The target is the lysine N-acyltransferase MbtK from Actinomycetes. The site addressed by the nanobody binder comprises an acidic and aromatic helical segment, several strands, and the flanking loops. All structures and binding changes described here are computational predictions, not laboratory measurements.

Target sequence: MADCPGPVDGAITFRPLTPADLPMLAGWLAEPHVRRWWNHETSPEALDRDFGPVMRGEEPAEDLVVSVGGTPAGLLQRCRWHDHPEYVEEIAPILEIPAGAVTLDYLIGPPELTGRGLGPRILAAAVTGVWQRYPAARAIIVPVCAANRASWRALETAGFRRVASGDLVPDNPVDPPLHHVHRIDREEPVCHP

Starting nanobody sequence: EVQLVESGGGLVQPGGSLRLSCAASGFTSGGPNYIGWVRRAPGKGEELVARINLNSGRTSYADSVKGRFTISADISKNTAYLQMNSLRVEDTAVYYCAKLRIILPRLKIVVEYWGQGTLVTVSS

Folding the sequences together gives this model.
């Protein structure tokens, strides 16, 4: 039995993905635990196709490198739902998306960082980051493949609640289409005298 | 099951126009159906230049073609079109009709089915 190290220490920080990061991202996307849920080809041409437009500012979205204690550990993607009308159309049979709502997803790259409670910490930091970056956002709404239990459990641990379920197109075509939709709301400001 | 058959490619001078057609069949009912045009230039990767939601009519374009290309559809003929105007040498590519899937919540649009491709050559 291998030793189980303690929780991963260090502050969670985010920075924009750059072209220099693409070899690292390719390595992460090739890892079995990532590839299971993130179905990407990893050639330079495929990475430019899949991540290039956001890096160049051609799409209204953000791809961010996640670091723990200054060391890169994963990727966070986020955007406003209504900047992408096709996303709103896709989920419309399941639930109506309020104006200003944000969605996100993340991966942990290094396999040694999985299973250590890092997911909920990344999500908690990401939620705070969304409120700061998107002042008009009142909610974060995330659909997750129901088969990806680790992912939707991490959302719940980070304070999201399940608000709906229904069929969406899975990234891996062999997966069942059922998704759970989880939501967290911005807390109302409290006025202090 | 899903079949996509392109036509309309050819040789054209810079500044000229072409109209590509994509006859589609085998789509399932229910849910949105998206058709797009993907191009591959020699030595370059794929570029999704235009897409249309067949159910809503909503369109989207790559910045490289905005204002010059128009995607449309005739649902009664199950056919999508790409009108390409003000063509430039850099538009030279094989153009593929594609049925697309949208993957939530990731910012990812993928080709589910590819057509055979039609060559567009823009040269003087």
């Amino acid at each position: 039995m291998a030793d189980c190290p303690g929780p991963v220490d260090g502050a969670i920080t985010f920075r924009p993905l750059t072209p220099a990061d693409l070899p690292m991202l390719a390595g992460w996307l090739a890892e079995p635990h990532v590839r299971r849920w993130w179905n990407h080809e990893t050639s330079p041409e495929a990475l430019d196709r899949d991540f290039g437009p956001v890096m160049r500012g051609e799409e209204p979205a953000e791809d961010l490198v996640v670091s723990v204690g200054g060391t890169p550990a994963g990727l966070l993607q986020r955007c406003r739902w209504h900047d992408h009308p096709e996303y709103v159309e896709e989920i419309a049979p399941i639930l109506e998306i309020p104006a200003g709502a944000v969605t996100l997803d993340y991966l942990i790259g290094p396999p040694e960082l999985t299973g250590r409670g890092l997911g909920p910490r990344i999500l908690a930091a990401a939620v705070t980051g969304v409120w700061q970056r998107y002042p008009a956002a009142r909610a974060i709404i995330v659909p997750v493949c129901a088969a990806n239990r680790a992912s939707w459990r991490a959302l719940e641990t980070a304070g999201f609640r399940r608000v709906a379920s229904g069929d969406l197109v899975p990234d891996n075509p062999v997966d069942p289409p059922l998704h759970h939709v989880h939501r967290i709301d911005r807390e109302e400001p409290v006025c202090h005298p | 099951e899903v079949q996509l058959v392109e036509s309309g490619g050819g040789l054209v001078q810079p500044g000229g126009s072409l109209r590509l057609s994509c006859a589609a069949s085998g789509f399932t009912s229910g849910g949105p159906n998206y058709i797009g045009w993907v191009r591959r230039a020699p030595g370059k990767g794929e570029e999704l230049v235009a897409r249309i939601n067949l159910n809503s009519g909503r369109t989207s374009y790559a910045d490289s073609v905005k204002g010059r290309f128009t995607i449309s559809a005739d649902i009664s003929k199950n056919t999508a079109y790409l009108q390409m105007n003000s063509l430039r040498v850099e538009d030279t590519a094989v153009y593929y009709c594609a049925k697309l899937r949208i993957i939530l919540p990731r910012l990812k649009i993928v080709v589910e089915y590819w057509g055979q491709g039609t060559l567009v050559t823009v040269s003087s």

Numbering is sequential along each chain and follows no antibody scheme. In the starting model, the binder's CDR1 and CDR2 face target P85, E86 and E89, and framework residue E46 pairs with target R49. CDR3 residues 101 to 108 span the helical segment, strands and loops. Each candidate adds mutations to the incumbent, the best design up to that point.

## Candidate 1: L104I and K108E

Together, L104I and K108E are predicted to be strongly deleterious. In the incumbent, CDR3 residue L104 rests against target W81, Y87, E90 and L168. Binder K108 forms a salt bridge with target D171, a hydrogen bond to the N39 backbone and a contact with H40. Glutamate could be repelled by that aspartate, but the candidate cannot be placed reliably on the target, and neither mutation can be singled out.

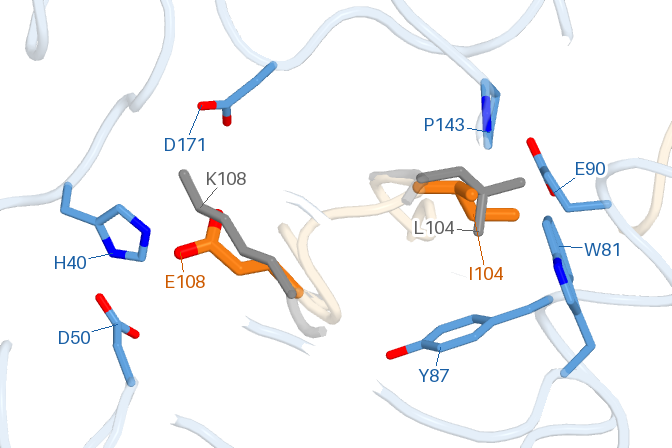
L104I and K108E are shown near target W81, Y87 and D171, with old side chains in gray, new ones in orange and target residues in blue. In every panel, a dashed line is a polar contact in that particular model; the description keeps to bonds found in a majority of the models.

## Candidate 2: I102Y and K108N

With I102Y and K108N in CDR3, the nanobody is expected to be a weaker binder. Tyrosine at 102 meets the same target residues as isoleucine, E86 and Y87. Asparagine at 108 gives up target N39, H40 and D171 for D50, and the binder shifts. Either the added bulk or the lost lysine contacts could contribute.

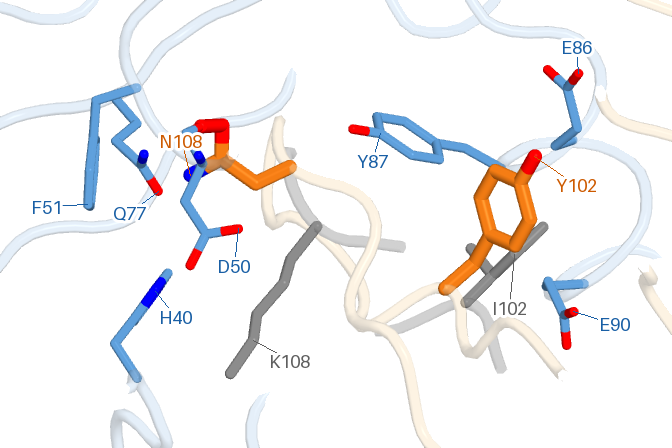
I102Y and K108N are shown with target H40, D50, E86 and Y87.

## Candidate 3: L104I and L107G

The combination of L104I and L107G is predicted to bind worse. The nanobody adopts a different pose, in which residue 104 keeps target Y87 but exchanges W81, E90 and L168 for D171. Binder L107 lies against target A61, H84 and Y87, whereas glycine only grazes Y87. Less nonpolar surface and a more flexible backbone plausibly unsettle CDR3.

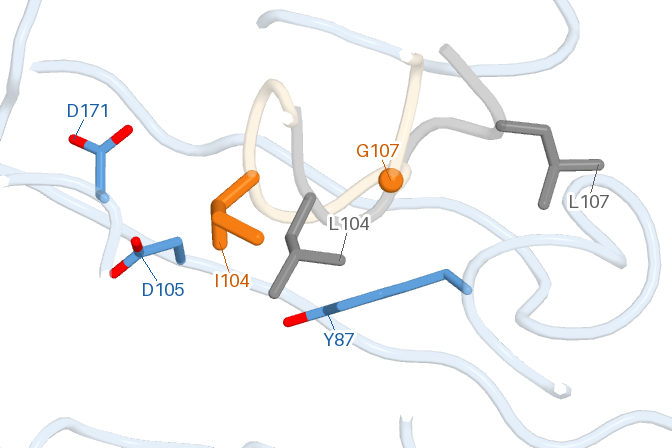
L104I and L107G are shown near target Y87, D105 and D171, with the old binder laid onto the new pose.

## Candidate 4: R51H and K108L

R51H with K108L is predicted to be neutral, so the starting design remains the incumbent. In CDR2, histidine replaces the salt bridge to target E86 with a hydrogen bond. Leucine at 108 loses target N39 and D171, but touches H40 and D50 and bonds to Y87 through its backbone. Binder R106 gains a hydrogen bond to target H40 while losing its salt bridge to D105. These exchanges may balance, and the lysine appears dispensable in this combination.

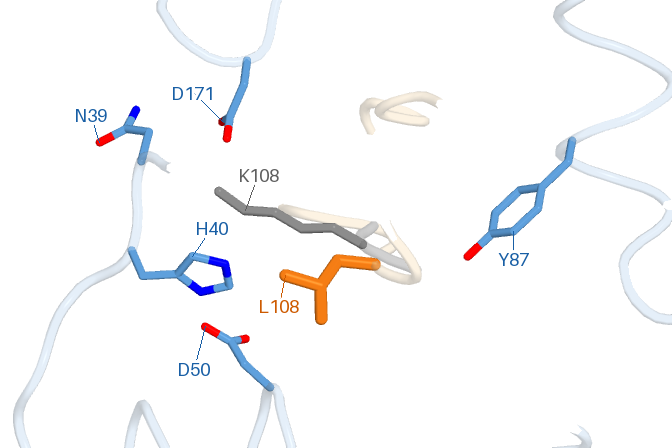
K108L is shown with target N39, H40, D50, Y87 and D171.

## Candidate 5: L104W and P105S

Introducing L104W and P105S is expected to hurt considerably. Tryptophan keeps the leucine's partners and adds target P143 and a backbone bond to D171. Serine leaves the proline's place against target T103, D105 and P143 to touch W38 and bond to D171. Meanwhile, binder R101 and I103 both lose target V169. The larger ring or the loss of proline's rigidity may distort CDR3 at a cost that the new hydrogen bonds do not repay.

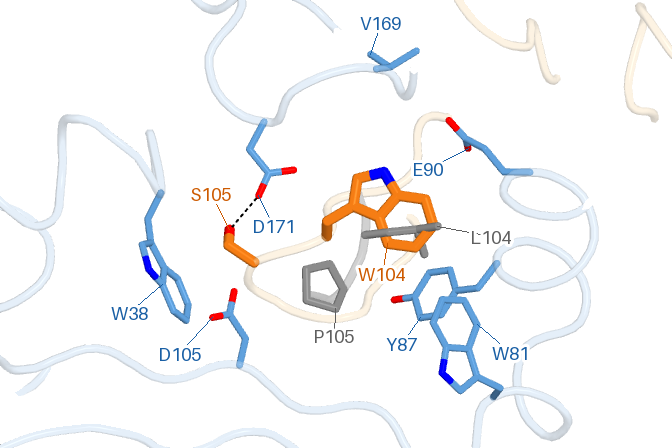
L104W and P105S appear among target W38, W81, Y87, V169 and D171.

## Candidate 6: R106G and I109L

The CDR3 pair R106G and I109L is predicted to be deleterious. Binder R106 forms salt bridges with target D105 and D171, bonds to the W37 backbone and leans on W38; glycine merely brushes target Q77 and D105. Residue 109 loses its marginal contact with target E86, and the pose moves. Removal of the polar side chain at 106 seems the likelier cause, although it is not tested alone.

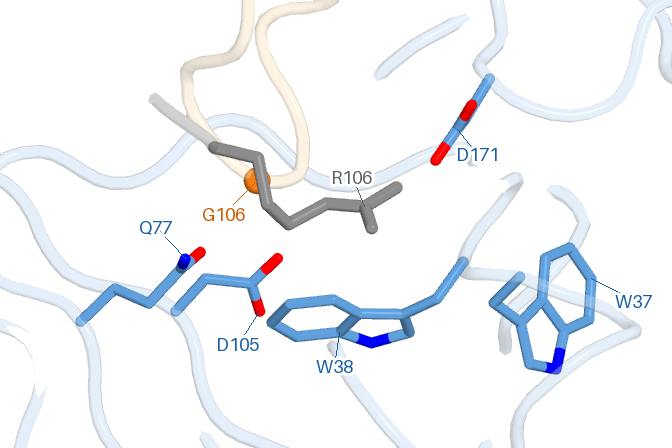
R106G is shown with target W37, W38, Q77, D105 and D171.

## Candidate 7: I103T

The single mutation I103T is expected to give a weaker binder. Isoleucine at this CDR3 position lies against target V169 and D171, and threonine retains only D171. Both side chains are beta-branched, but threonine is smaller and more polar, which suggests that nonpolar contact with the valine is worth keeping.

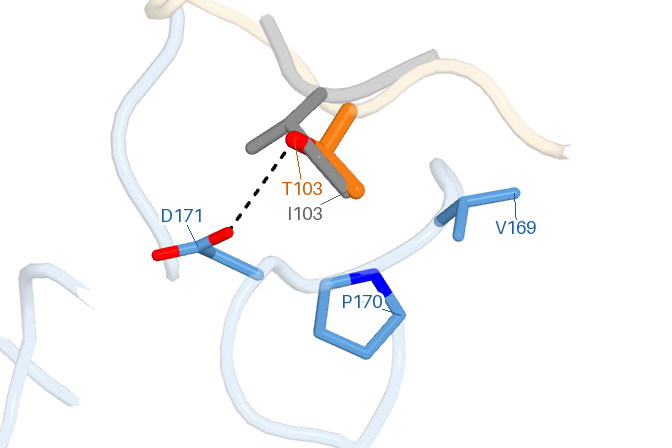
I103T is shown beside target V169, P170 and D171.

## Candidate 8: Y34H and K108Y

A nanobody carrying Y34H and K108Y is predicted to bind worse. In CDR1, Y34 rests on target E86, while the shorter histidine scarcely reaches E90. Tyrosine at 108 keeps target H40, loses N39 and trades the D171 salt bridge for a hydrogen bond. Looser engagement of these acidic patches is a possible reason, with each mutation's share unresolved.

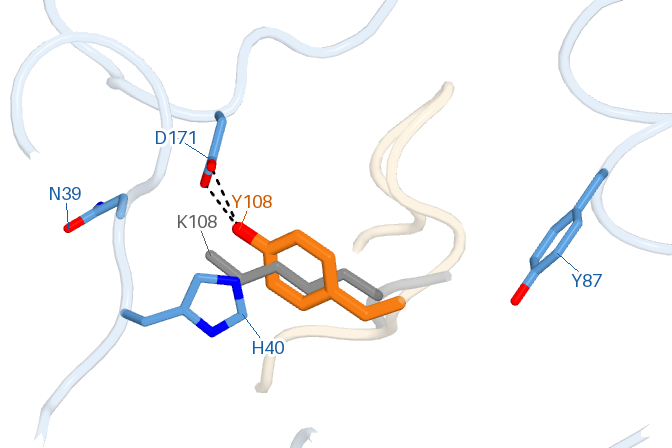
K108Y appears with target N39, H40, Y87 and D171.

## Candidate 9: P105M and R106S

P105M and R106S are jointly predicted to be beneficial, and both pass into the new incumbent. Methionine exchanges the proline's contacts for target C145 and H179 on the strands. Serine gives up the arginine's salt bridges but hydrogen-bonds to target D171, and binder K108 loses its contact with target H40. A small polar residue at 106 may therefore suffice, perhaps letting its neighbor settle differently, although the gain belongs to the pair.

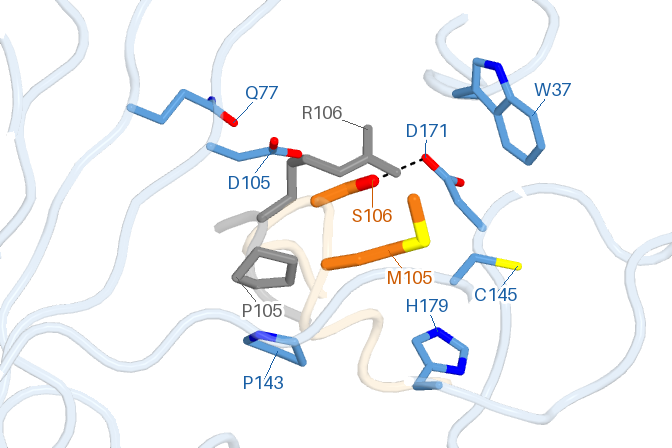
P105M and R106S are shown with target D105, P143, C145, D171 and H179.

## Candidate 10: Y34R and R101Q

Adding Y34R and R101Q is expected to help, and both mutations are carried forward. In the incumbent, binder Y34 touches target E86 and hydrogen-bonds to E89; arginine instead forms salt bridges with E89 and E90. Glutamine at CDR3 position 101 preserves the contact with target V169, while binder S60 and I109 lose target E86. Charge complementarity with the acidic helix is a plausible explanation, though a contribution from R101Q cannot be excluded.

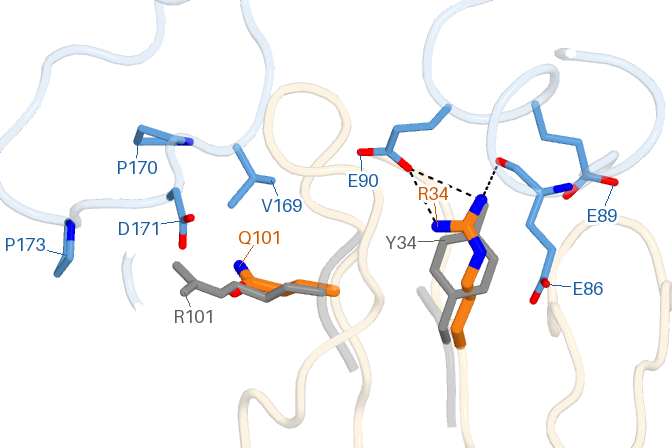
Y34R and R101Q appear near target E86, E89, E90 and V169.

## Candidate 11: M105L

On its own, M105L is predicted to be deleterious. The incumbent's methionine now lies against target V144 and C145, whereas leucine meets V144 and H179. Binder L107 gains target C79, and binder E46 loses its packing against target R49. The contacts offer no clear explanation, although leucine's forked end may fit the strands less well than a flexible, unbranched chain.

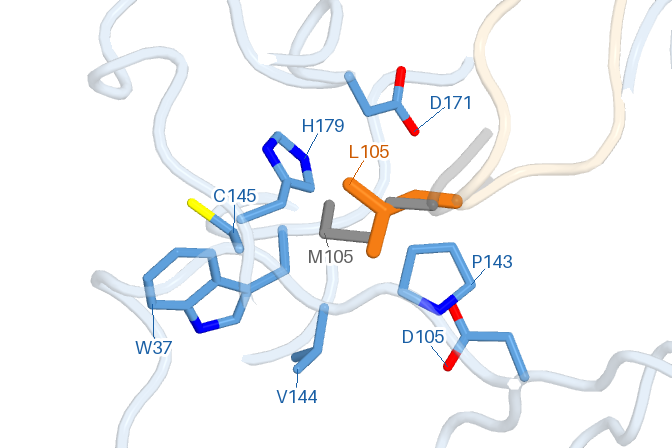
M105L is shown with target P143, V144, C145 and H179.

## Candidate 12: S56N and I103M

S56N combined with I103M is expected to make a much weaker binder. The nanobody takes a different pose, and CDR2 residue 56 loses its hydrogen bond to target E89, only skimming P60. Methionine at 103 keeps target V169 and bonds to Y87 through its backbone, but loses P170 and D171. Either longer side chain could be incompatible with the incumbent's arrangement.

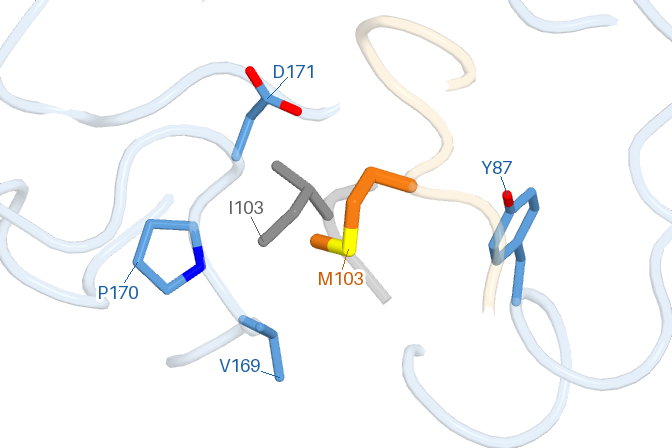
I103M appears with target Y87, V169, P170 and D171.

## Candidate 13: S106H and K108S

With S106H and K108S, the design is predicted to bind far worse. Both incumbent residues hold target D171, binder S106 by a hydrogen bond and K108 by a salt bridge, and the lysine also bonds to the target's N39 backbone. No dependable pose emerges for the candidate. Disturbing both links to the aspartate at once may be responsible, an inference from the old contacts only.

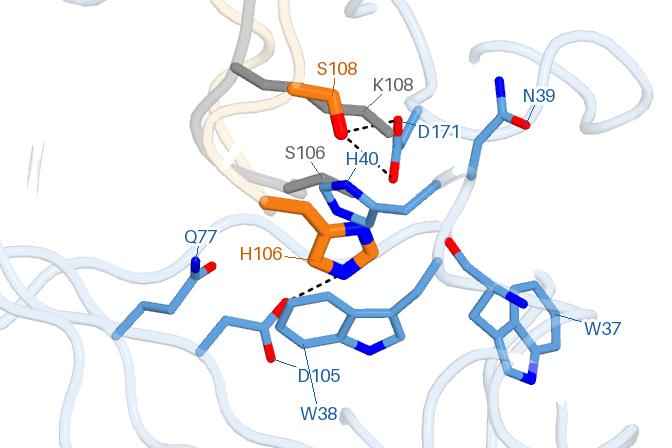
S106H and K108S are shown near target W37, N39, H40 and D171.

## Candidate 14: R58Y and I109F

R58Y and I109F together are expected to hurt substantially. CDR2 residue R58 lies along target P85 and forms a salt bridge with E89, whereas tyrosine contacts only E86. Phenylalanine at 109 also settles on target E86. The binder shifts, and although its R34 gains a salt bridge to that glutamate, its E46 separates from target R49. Losing a positive charge and crowding the helix with aromatic rings could both contribute.

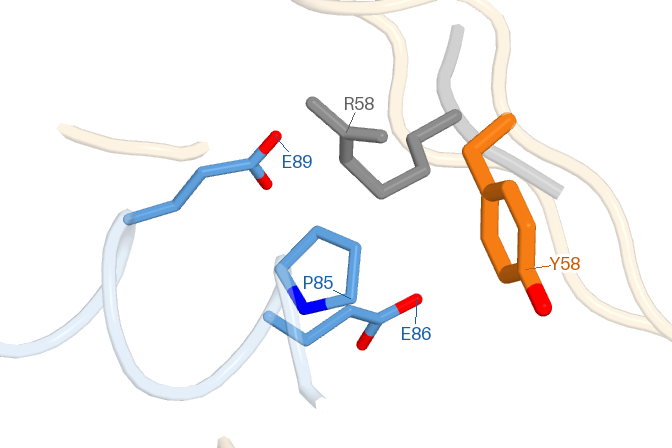
R58Y is shown beside target P85, E86 and E89.

## Candidate 15: M105T

The M105T variant is predicted to bind better and becomes the incumbent. Threonine retains target V144 and releases C145, while binder L107 gains target C79. That added contact is unlikely to explain the result, because it also appears with M105L. A compact, beta-branched residue may simply suit the loop's shape against the strands.

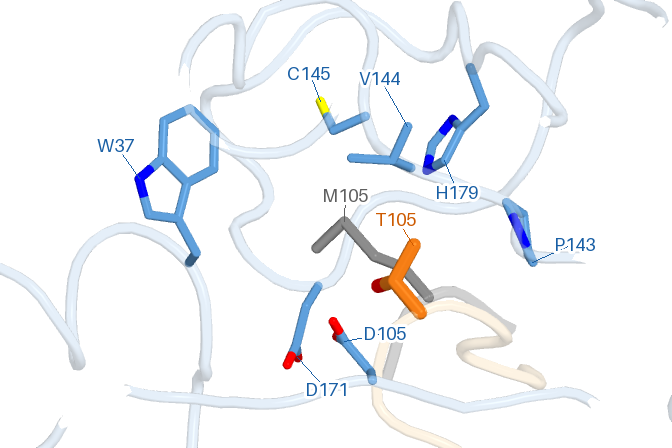
M105T appears with target D105, P143, V144 and C145.

## Candidate 16: I103H and K108L

Pairing I103H with K108L is predicted to be deleterious. Histidine keeps target V169 and D171, but presents a polar ring in place of an aliphatic surface. Leucine at 108 keeps target H40 and adds D50, losing the bonds to N39 and D171. K108L is tolerated in candidate 4, which casts suspicion on the histidine, although both the partner mutation and the incumbent differ here.

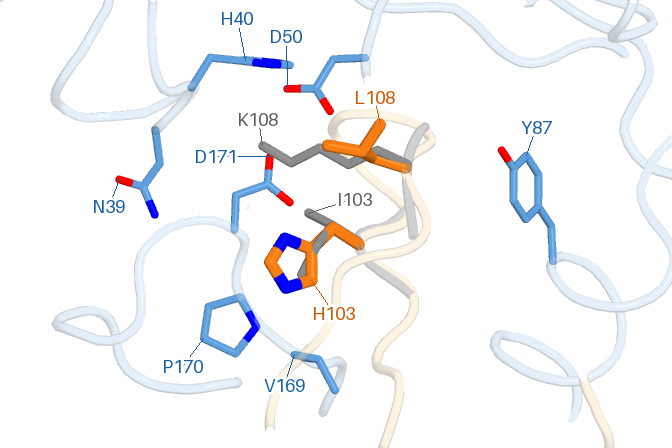
I103H and K108L are shown with target N39, H40, D50, V169 and D171.

## Candidate 17: L104I

L104I alone is expected to yield a weaker binder. Isoleucine keeps all the leucine's partners, target W81, Y87, E90, I91 and L168, and adds P143. Binder T105 also gains target P143, while binder L107 loses target T103. With so little contact lost, the penalty may arise from shape, since branching closer to the backbone could strain the fit in this largely hydrophobic pocket.

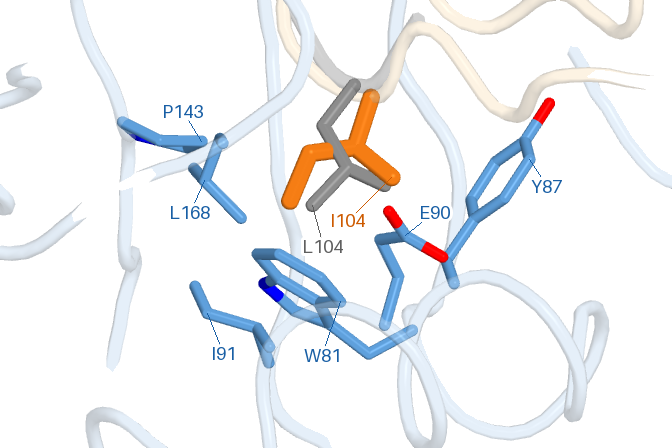
L104I appears among target W81, Y87, E90, I91, P143 and L168.

## Candidate 18: S56N and I103W

S56N with I103W is predicted to be strongly deleterious, and the incumbent stands. Binder S56 hydrogen-bonds to target E89, and I103 lies against target V169 and D171, but the candidate has no reliable placement for comparison. Tryptophan may be too bulky here. However, S56N also features in the large decline of candidate 12, so it could equally be responsible.

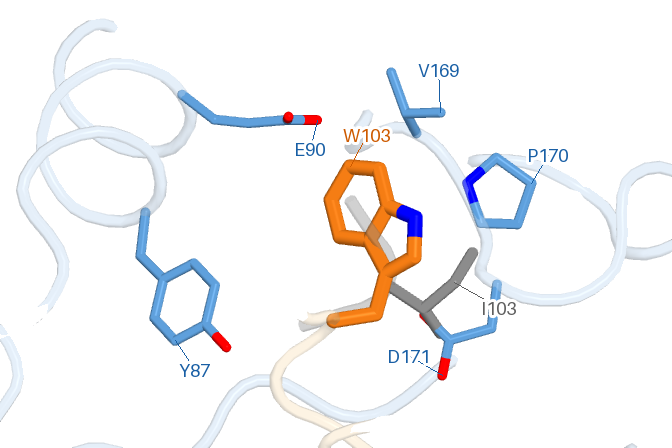
I103W is shown near target Y87, E90, V169, P170 and D171.

## Final design

The best design overall is candidate 15, which differs from the start by Y34R, R101Q, P105T and R106S. It is predicted to bind far better than the starting nanobody, and its interface is modelled with confidence.

Final nanobody sequence: EVQLVESGGGLVQPGGSLRLSCAASGFTSGGPNRIGWVRRAPGKGEELVARINLNSGRTSYADSVKGRFTISADISKNTAYLQMNSLRVEDTAVYYCAKLQIILTSLKIVVEYWGQGTLVTVSS

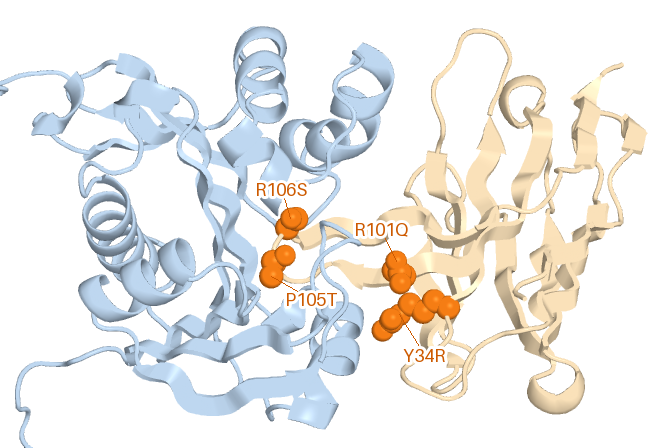
The whole final complex is shown with the target in pale blue, the binder in pale orange and the side chains that differ from the start as orange spheres.

## What the target wants from a binder

The predictions favor positive charges and hydrogen-bond donors opposite the target's acidic helix. Binder R34, R51 and R58 pair with the cluster of target E86, E89 and E90, supported by binder N53 and S56. Nearby, framework E46 complements target R49.

In CDR3, they favor aliphatic side chains of particular shapes: isoleucine at 103 against target V169, and leucine at 104 among target W81, Y87, I91 and L168. Threonine is preferred to methionine at 105, and methionine to leucine. These preferences rest on single mutations and are the best supported. Evidence from paired mutations favors keeping binder I102 and L107 against target Y87, and S106 and K108 as partners for target D171, although the lysine is replaceable in one combination.

The predictions argue against polar or bulky replacements at binder position 103, isoleucine or tryptophan at 104, and glycine at 106 or 107. They also disfavor the combinations that break the bonds from binder S56 or R58 to target E89, or that replace both S106 and K108. Throughout, side-chain shape and matched charge appear to be better guides to predicted binding than added contact alone.